# Designing a minibinder against a Sel1 repeat protein

A phenylalanine sat on one of the target's helices, an oily ring in a neighborhood rich in arginine and glutamate. The target was a Sel1 repeat family protein from a Gammaproteobacteria bacterium, and the binder had 73 residues. All structures and binding effects here came from computation rather than measurement.

Target sequence: MDVAGSAPIIEKQLTAQKTLNINDLSTKAKQGDYASTLELARRYAEGDGINQNGETALNLYQAVAKTRSDYAIIAQTRIGRLYLEGATPIKQNIIEAYLWFDLVITNHGKDAQVDNERVLRYHNFARLNMTDAERVELQNRQVQSP

Starting binder: MSEREKLRKKILEILEKNRDILEEFFSKNAGIEGPRLPGWYVLQKQPDLSNEDLEILVEVLREILEEIERRRQ

In silico complex, binder last:
């Protein structure tokens, strides 16, 4: 699940991690290696060589998404894609997908390491696929309050 | 045929040609209301979409289909 917004060097490192077995990825992820954490999360999200587990994938992605590393943008985008598609037991959730893509655009949209065009397409795609009820719910969440 | 009509026809062709694959992919992880296939709801409810929005649907649908094919390997 390679998503928009990757820098070429980071994408190369993520591609390299696809050759590692699950045990090596898990060890490196526990040691704080972000590329390994993202690849392990992808394997859980897709059920690639292990049983699909979207909840575990989200936890791993969020651990990276909260950092200040260049990998955080990739994690945030992948969380958006996960909600857009769903990954058992995580059900498809268009509002969550939109909000994660919105976070990437709002906080990182002018960052040279973000593929703005692709993330913008997913952001707009999520928006276009909302029902009227979802649009109202989104508006209420974005207003924040009284 | 206008550009908008050509784009809508293109999206419908993509969706019809790949209906089974797309429905299977999204229904697996659908929420309580069932799957919302990319593009079907939008085309049905939004007859006046701009050319830019329609191009977005085409591009994202192509990317989703490429991803599905990758996973099937």
């Amino acid at each position: 699940m390679d998503v928009a917004g990757s820098a070429p060097i980071i994408e190369k490192q993520l591609t390299a991690q696809k050759t590692l077995n699950i045990n090596d990825l898990s060890t490196k992820a526990k040691q704080g290696d972000y590329a390994s954490t993202l690849e392990l999360a992808r394997r859980y999200a897709e059920g690639d060589g292990i049983n699909q587990n979207g909840e575990t994938a989200l936890n791993l992605y969020q651990a990276v998404a909260k950092t200040r590393s260049d990998y955080a943008i990739i994690a945030q985008t992948r969380i958006g894609r996960l909600y857009l598609e769903g990954a058992t037991p995580i059900k498809q959730n268009i509002i969550e997908a939109y909000l994660w893509f919105d976070l990437v655009i709002t906080n990182h949209g002018k960052d040279a390491q973000v593929d703005n065009e692709r993330v913008l397409r997913y952001h707009n795609f999520a928006r276009l696929n909302m029902t009227d009820a979802e649009r109202v719910e989104l508006q209420n969440r974005q207003v924040q309050s009284p | 045929m206008s550009e908008r009509e050509k784009l809508r026809k293109k999206i419908l062709e993509i969706l019809e040609k790949n209906r089974d694959i797309l429905e299977e992919f999204f229904s697996k992880n659908a929420g309580i209301e069932g799957p919302r296939l990319p593009g079907w709801y939008v085309l049905q409810k939004q007859p006046d979409l701009s050319n830019e929005d329609l191009e977005i649907l085409v591009e994202v649908l192509r990317e989703i289909l490429e991803e599905i094919e990758r996973r099937r390997q």

At the start, the binder's third helix lay against the target's Arg121, Tyr122, Phe125 and Leu128, while its first helix met target residues 85 to 92. Each mutant was compared with the baseline, the best design up to that point. Changes were always made in the binder.

## 1. Positions 30 and 57

The predicted effect on binding of alanine 30 to glutamate with leucine 57 to phenylalanine was strongly unfavorable. Leu57 had rested on the target's Phe125 and Leu128, but the new ring only grazed Phe125, and Glu30 found no lasting partner. The binder docked differently, perhaps because the ring was too bulky.

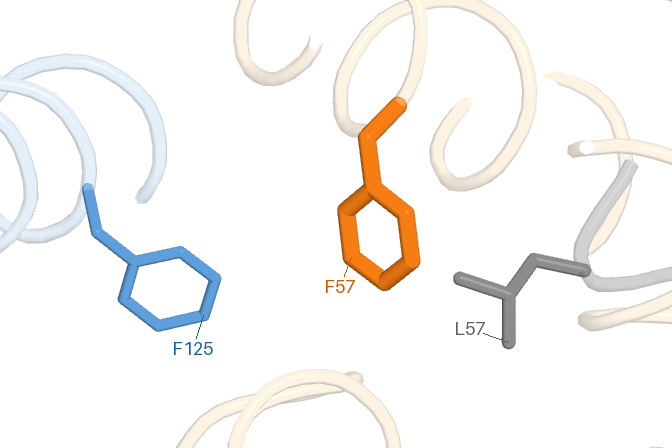
Leucine 57 to phenylalanine near target Phe125, with the old binder laid onto the new pose, the old side chain gray, the new one orange and the target blue. Each close-up shows one of several predicted models, with close polar atoms joined by dashes; the text counts only contacts that most of the models share.

## 2. Positions 42, 59, 60 and 67

In the model, valine 42 to alanine, glutamate 59 to aspartate, valine 60 to isoleucine and glutamate 67 to glutamine made the binder less sticky. Asp59 gained salt bridges to the target's Arg118 and Arg121, but binder Glu63 lost its bridge to Arg121. Ala42 let go of target Asn129, and Ile60 of Arg121. These losses may have outweighed the gain.

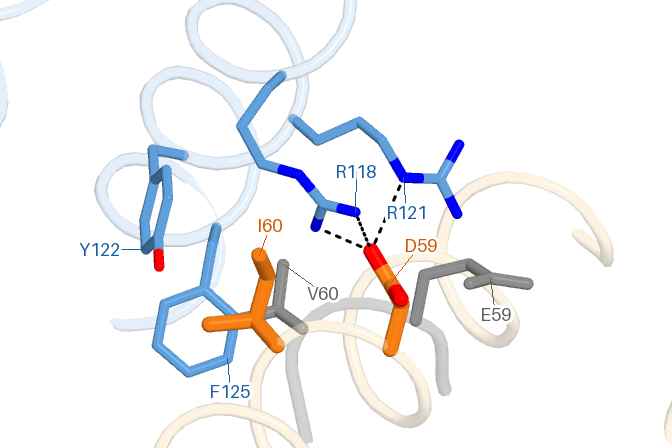
Valine 60 to isoleucine and glutamate 59 to aspartate, with target Arg118, Arg121, Tyr122 and Phe125.

## 3. Positions 60, 70 and 71

Predicted binding after valine 60 to alanine, arginine 70 to methionine and arginine 71 to tyrosine was sharply reduced. No reliable pose emerged, so any explanation was tentative. The changes shrank a side chain touching target Phe125 and removed salt bridges to target Glu46 and Glu85.

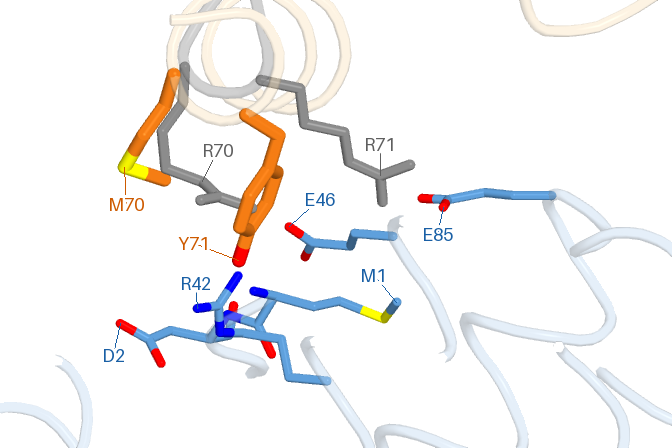
Arginine 71 to tyrosine and arginine 70 to methionine, laid onto the earlier pose near target Arg42, Glu46 and Glu85.

## 4. Positions 38, 46, 49 and 60

Proline 38 to tyrosine, glutamine 46 to arginine, leucine 49 to tryptophan and valine 60 to tyrosine had a very unfavorable computed effect. Trp49 settled on target Leu128 and Tyr60 reached target Leu84, but position 38 left target Phe125. The first helix also lost contacts with target Glu85, Gly86 and Ala87, suggesting that the added bulk disturbed the fit.

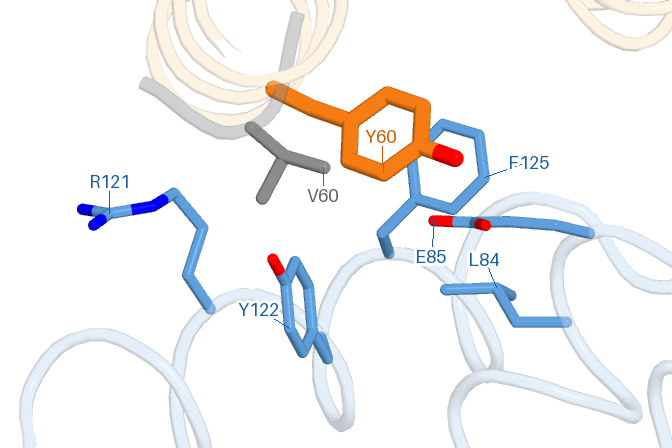
Valine 60 to tyrosine among target Leu84, Arg121, Tyr122 and Phe125.

## 5. Positions 25, 30, 67 and 70

Phenylalanine 25 to methionine, alanine 30 to phenylalanine, glutamate 67 to alanine and arginine 70 to isoleucine left the modelled binder less sticky. Met25 scarcely reached target Glu85, where the ring had rested, and Phe30 added little. Near target Glu46, both the like charge of Glu67 and the salt bridge of Arg70 disappeared. No single cause stood out.

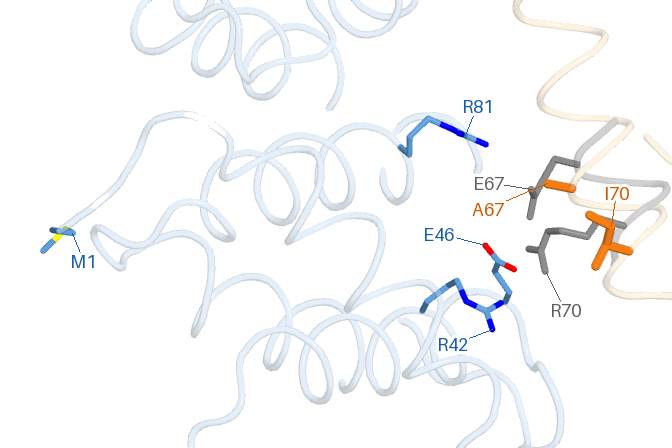
Arginine 70 to isoleucine and glutamate 67 to alanine, near target Arg42, Glu46 and Arg81.

## 6. Positions 30, 46 and 56

Predicted binding after alanine 30 to asparagine, glutamine 46 to arginine and isoleucine 56 to valine was improved, and this mutant became the baseline. Ala30 had only brushed the target, whereas the amide of Asn30 hydrogen-bonded to the backbone of target Glu85 and Gln92. Arg46 bonded to the backbone of target Met130, despite the like charge of target Arg135. Val56 kept the same partners as isoleucine, so the new hydrogen bonds were a plausible source of the gain.

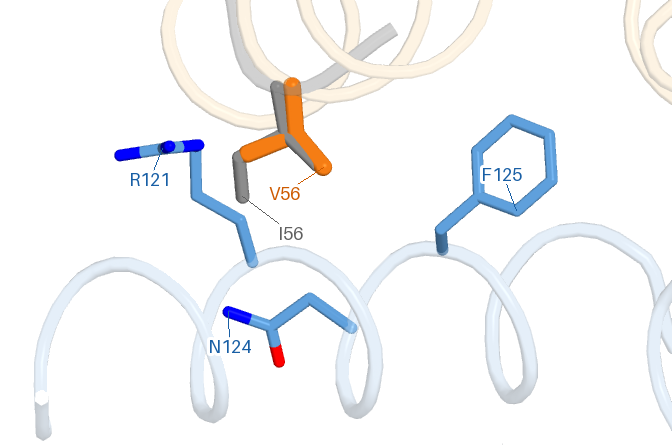
Isoleucine 56 to valine against target Arg121, Asn124 and Phe125.

## 7. Positions 25, 46, 59 and 71

The computed effect of phenylalanine 25 to tryptophan, arginine 46 to alanine, glutamate 59 to serine and arginine 71 to tyrosine was about neutral, and the baseline stayed. Trp25 hydrogen-bonded to target Glu85, and Ser59 traded a salt bridge with target Arg121 for a hydrogen bond. Ala46 lost contact and Tyr71 gave up the arginine's salt bridges, so gains and losses may have cancelled.

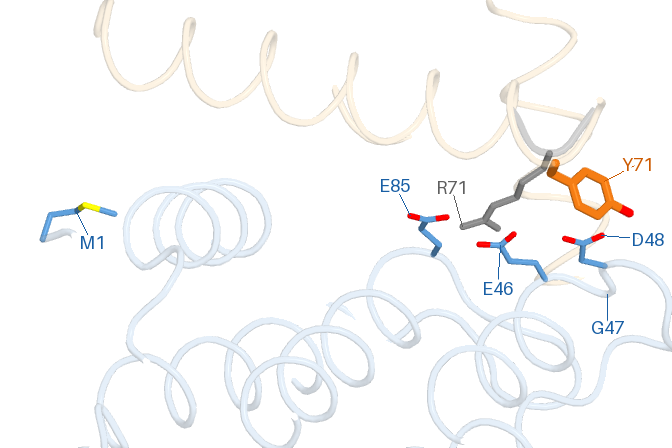
Arginine 71 to tyrosine beside target Glu46, Gly47, Asp48 and Glu85.

## 8. Positions 26 and 32

Phenylalanine 26 to tyrosine with isoleucine 32 to glycine made the binder stickier in the model, and both were carried forward. Tyr26 leaned on target Glu85 as before, and position 32 still had no stable contact. Binder Asn29 gained a backbone hydrogen bond with target Ala87. Glycine may have let the loop relax, although the contacts explained little.

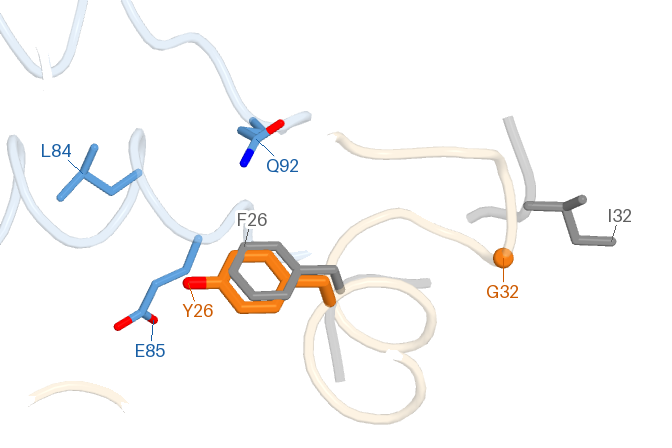
Phenylalanine 26 to tyrosine and isoleucine 32 to glycine, with target Leu84, Glu85 and Gln92.

## 9. Positions 4 and 53

Expected binding after arginine 4 to glutamate and aspartate 53 to glutamate fell steeply. The pose shifted, and position 53 lost both its salt bridge to target Arg127 and its contact with Leu128. Position 4 had no lasting target contact in either form.

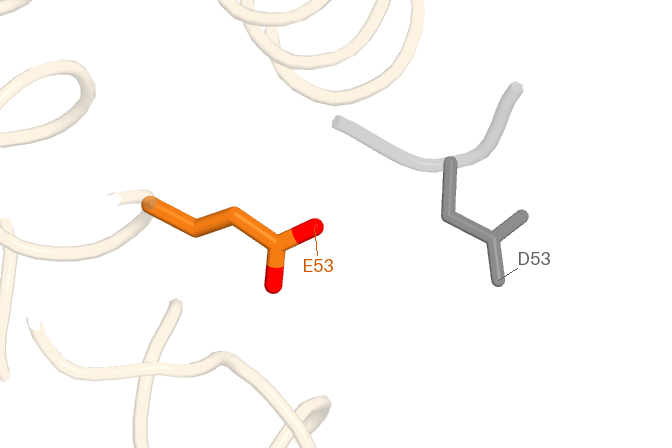
Aspartate 53 to glutamate, with the old binder laid onto the new pose and no target residue close enough to draw.

## 10. Positions 53 and 62

Aspartate 53 to glutamate with arginine 62 to glutamate had essentially no predicted effect and was not kept. Glu53 preserved the contacts with target Arg127 and Leu128, while position 62 stayed off the interface. The longer acid could evidently fit, which cast suspicion on Glu4 in the previous mutant.

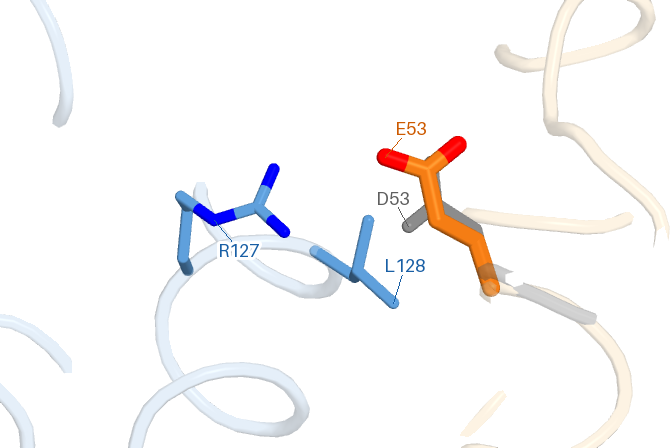
Aspartate 53 to glutamate beside target Arg127 and Leu128.

## 11. Positions 15, 38 and 71

Leucine 15 to isoleucine, proline 38 to leucine and arginine 71 to leucine rendered the modelled binder far less sticky. In an altered pose, none of these residues held the target. Proline's rigid ring may have shaped the loop over target Phe125, but the other changes could also have been responsible.

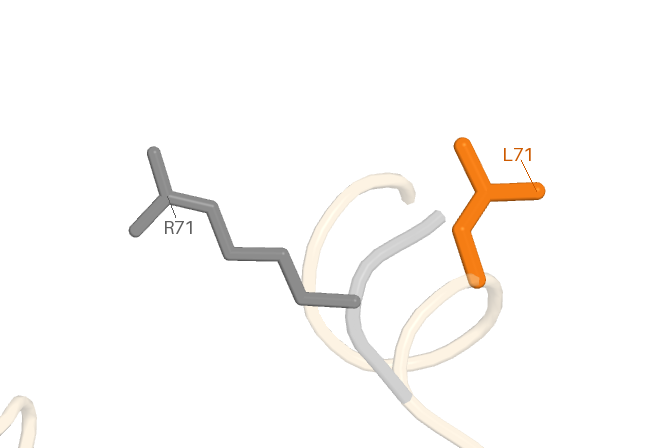
Arginine 71 to leucine, with the old binder laid onto the new pose and no target residue within drawing range.

## 12. Positions 38, 46, 59 and 71

Predicted binding after proline 38 to valine, arginine 46 to glutamate, glutamate 59 to tyrosine and arginine 71 to lysine was reduced. Val38 still touched target Phe125, and the binder's new Glu46 paired with target Arg135. However, positions 59 and 63 lost their salt bridges to target Arg121, as did 70 and 71 to target Glu46. The new pairing apparently could not compensate.

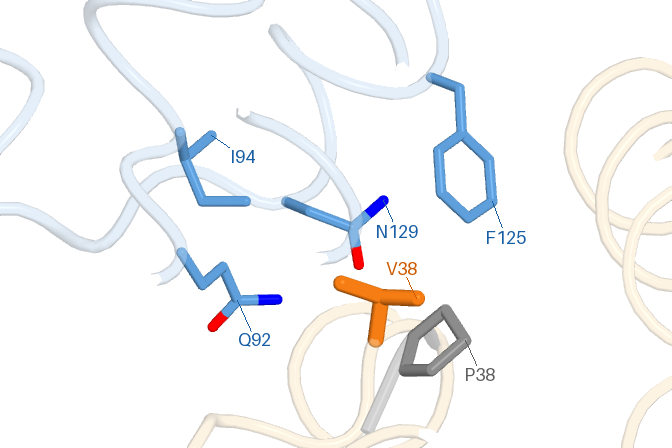
Proline 38 to valine near target Gln92, Ile94, Phe125 and Asn129.

## 13. Positions 31, 36 and 42

The computed effect of glycine 31 to arginine, arginine 36 to lysine and valine 42 to tyrosine was unfavorable. Arg31 rested on target Thr88, but Tyr42 lost valine's snug contact with target Leu128 and Asn129. Arg36 had linked the target's Gln92, Asn129 and Glu134, and Lys36 held none of them. Charge alone may not have replaced arginine's branched hydrogen-bonding tip.

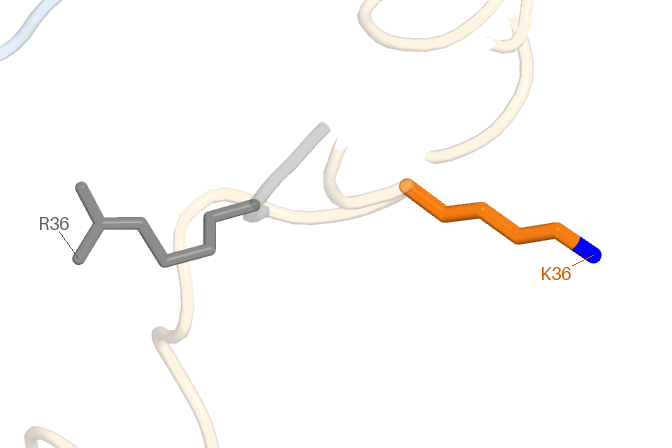
Arginine 36 to lysine, with the old binder laid onto the new pose and no target residue near enough to show.

## 14. Positions 7 and 71

Leucine 7 to arginine with arginine 71 to lysine made the binder much less sticky in the model. The pose changed, and Lys71 reached neither target Glu46 nor Glu85. Position 7 had no steady target contact, so a charge there may have upset the binder's own packing.

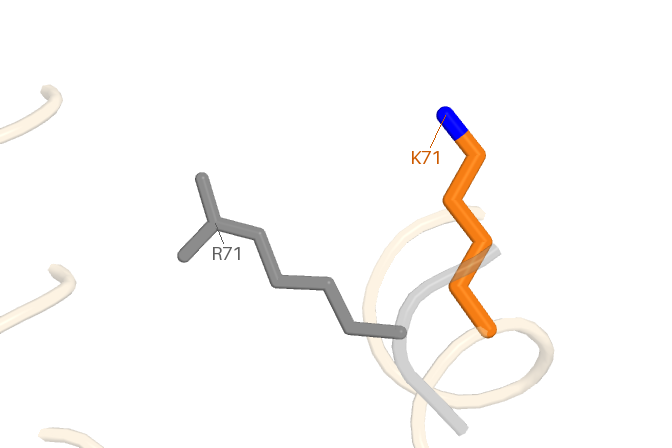
Arginine 71 to lysine, with the old binder laid onto the new pose and no target residue close enough to draw.

## 15. Positions 26, 56 and 71

Expected binding after tyrosine 26 to phenylalanine, valine 56 to isoleucine and arginine 71 to lysine was greatly reduced. The binder moved, and all three positions lost their partners, including target Glu85 and Phe125. Phe26 and Ile56 had both fitted the starting design, so the contacts gave no simple explanation.

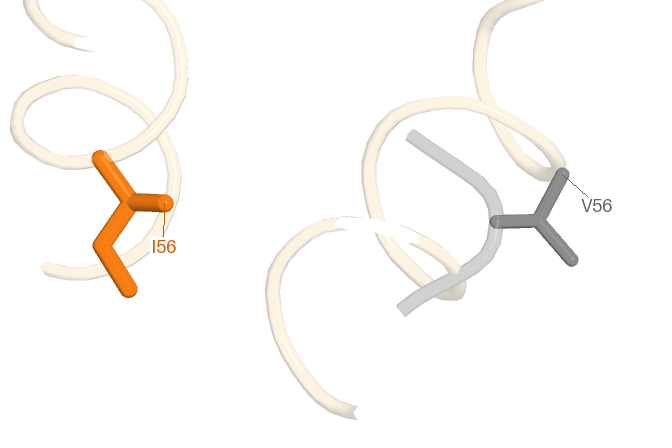
Valine 56 to isoleucine, with the old binder laid onto the new pose and no target residue within drawing range.

## 16. Positions 25 and 71

Phenylalanine 25 to tyrosine with arginine 71 to isoleucine had a roughly null predicted effect, leaving the baseline in place. Tyr25 added a hydrogen bond to target Glu85, while Ile71 touched target Glu46 without any salt bridge. As in mutant 7, a hydrogen-bonding ring at 25 may have offset the loss of Arg71.

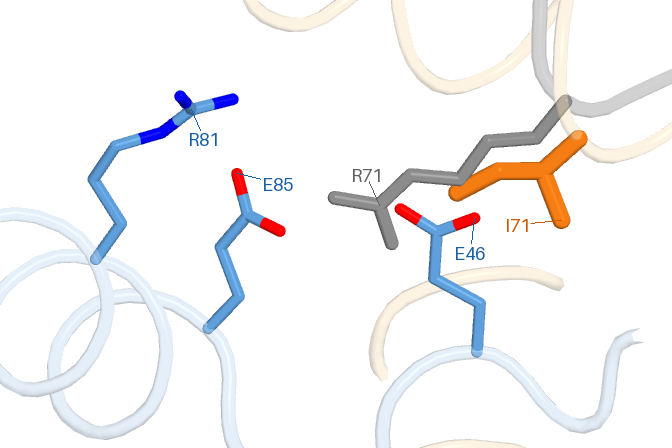
Arginine 71 to isoleucine near target Glu46, Arg81 and Glu85.

## 17. Positions 35, 37, 53 and 60

Proline 35 to glycine, leucine 37 to valine, aspartate 53 to glutamate and valine 60 to threonine made the modelled binder stickier, giving a new baseline. Threonine, shaped much like valine, stayed against target Tyr122 and Phe125 and added a hydrogen bond to Arg121. Glu53 kept its bridge to target Arg127. Gly35 and Val37 made little or no contact, but binder Tyr41 gained a hydrogen bond to target Asp132. The credit could not be divided.

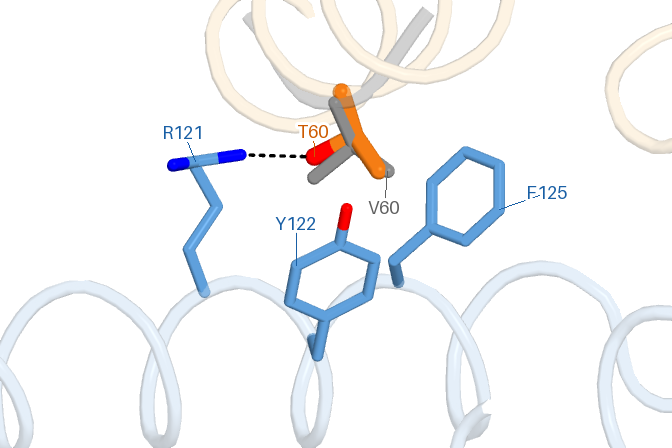
Valine 60 to threonine against target Arg121, Tyr122 and Phe125.

## 18. Positions 31 and 35

Predicted binding after glycine 31 to arginine and glycine 35 to alanine was about unchanged, and neither was kept. Arg31 hydrogen-bonded to target Thr88 and Ala35 settled on target Gln92. Meanwhile, binder Asn29 and Asn30 lost backbone bonds to target Ala87 and Lys91, possibly an even trade.

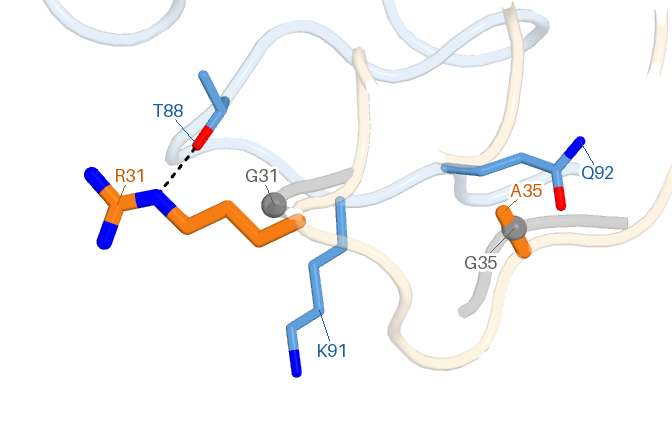
Glycine 31 to arginine and glycine 35 to alanine, with target Thr88, Lys91 and Gln92.

## 19. Positions 26, 29, 30 and 56

The computed effect of tyrosine 26 to asparagine, asparagine 29 to arginine, asparagine 30 to tyrosine and valine 56 to aspartate was strongly unfavorable. Tyr30 still bonded to target Glu85 and Gln92, but Asn26 lost contact and Arg29 abandoned target residues 86 to 88. Asp56 withdrew from target Phe125 and Leu128, an oily surface that probably suited a charge poorly.

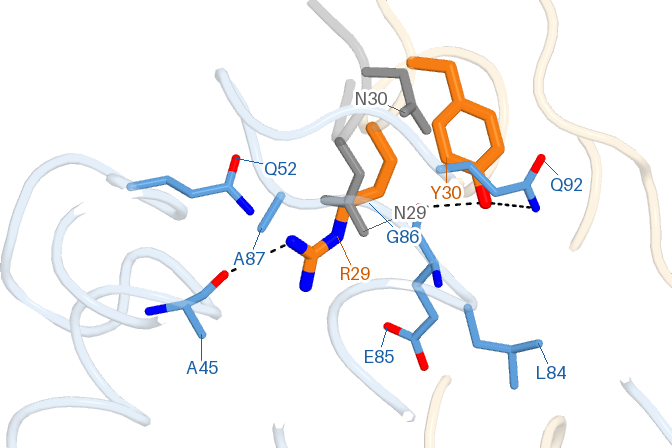
Asparagine 29 to arginine and asparagine 30 to tyrosine, near target Ala45, Glu85, Gly86, Ala87 and Gln92.

## What the target wanted

The best design was mutant 17, which also carried the changes from mutants 6 and 8. It was predicted to bind far better than the start, with a confidently modelled interface.

Final binder: MSEREKLRKKILEILEKNRDILEEFYSKNNGGEGGRVPGWYVLQKRPDLSNEELEVLVETLREILEEIERRRQ

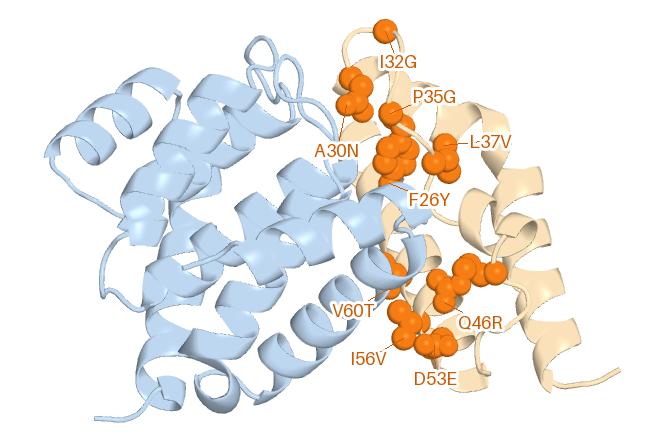
The whole final complex, with the target pale blue, the binder pale orange and side chains that differ from the start as orange spheres.

Around the target's Phe125, the predictions favored modest side chains: binder Pro38, Val56, Leu57, Leu61 and Ile64, with Thr60 adding a hydrogen bond at the rim. They favored acids at binder positions 53, 59 and 63, facing target Arg127, Arg121 and Arg118.

At target residues 85 to 92, they favored aromatic rings at binder positions 25 and 26 and backbone-bonding asparagines at 29 and 30. Binder Arg36, Tyr41 and Val42 held the stretch from target Asn129 to Glu134. Binder Arg71 paired with target Glu46 and Glu85, and was replaced without predicted loss only when position 25 could hydrogen-bond.

Because changes came in groups, the warnings remained inferences. The predictions argued against large rings at binder positions 38, 42, 57 and 60, a charge at 56, lysine at 36 or 71, and charge changes at 4 and 7, even though those lay away from the interface.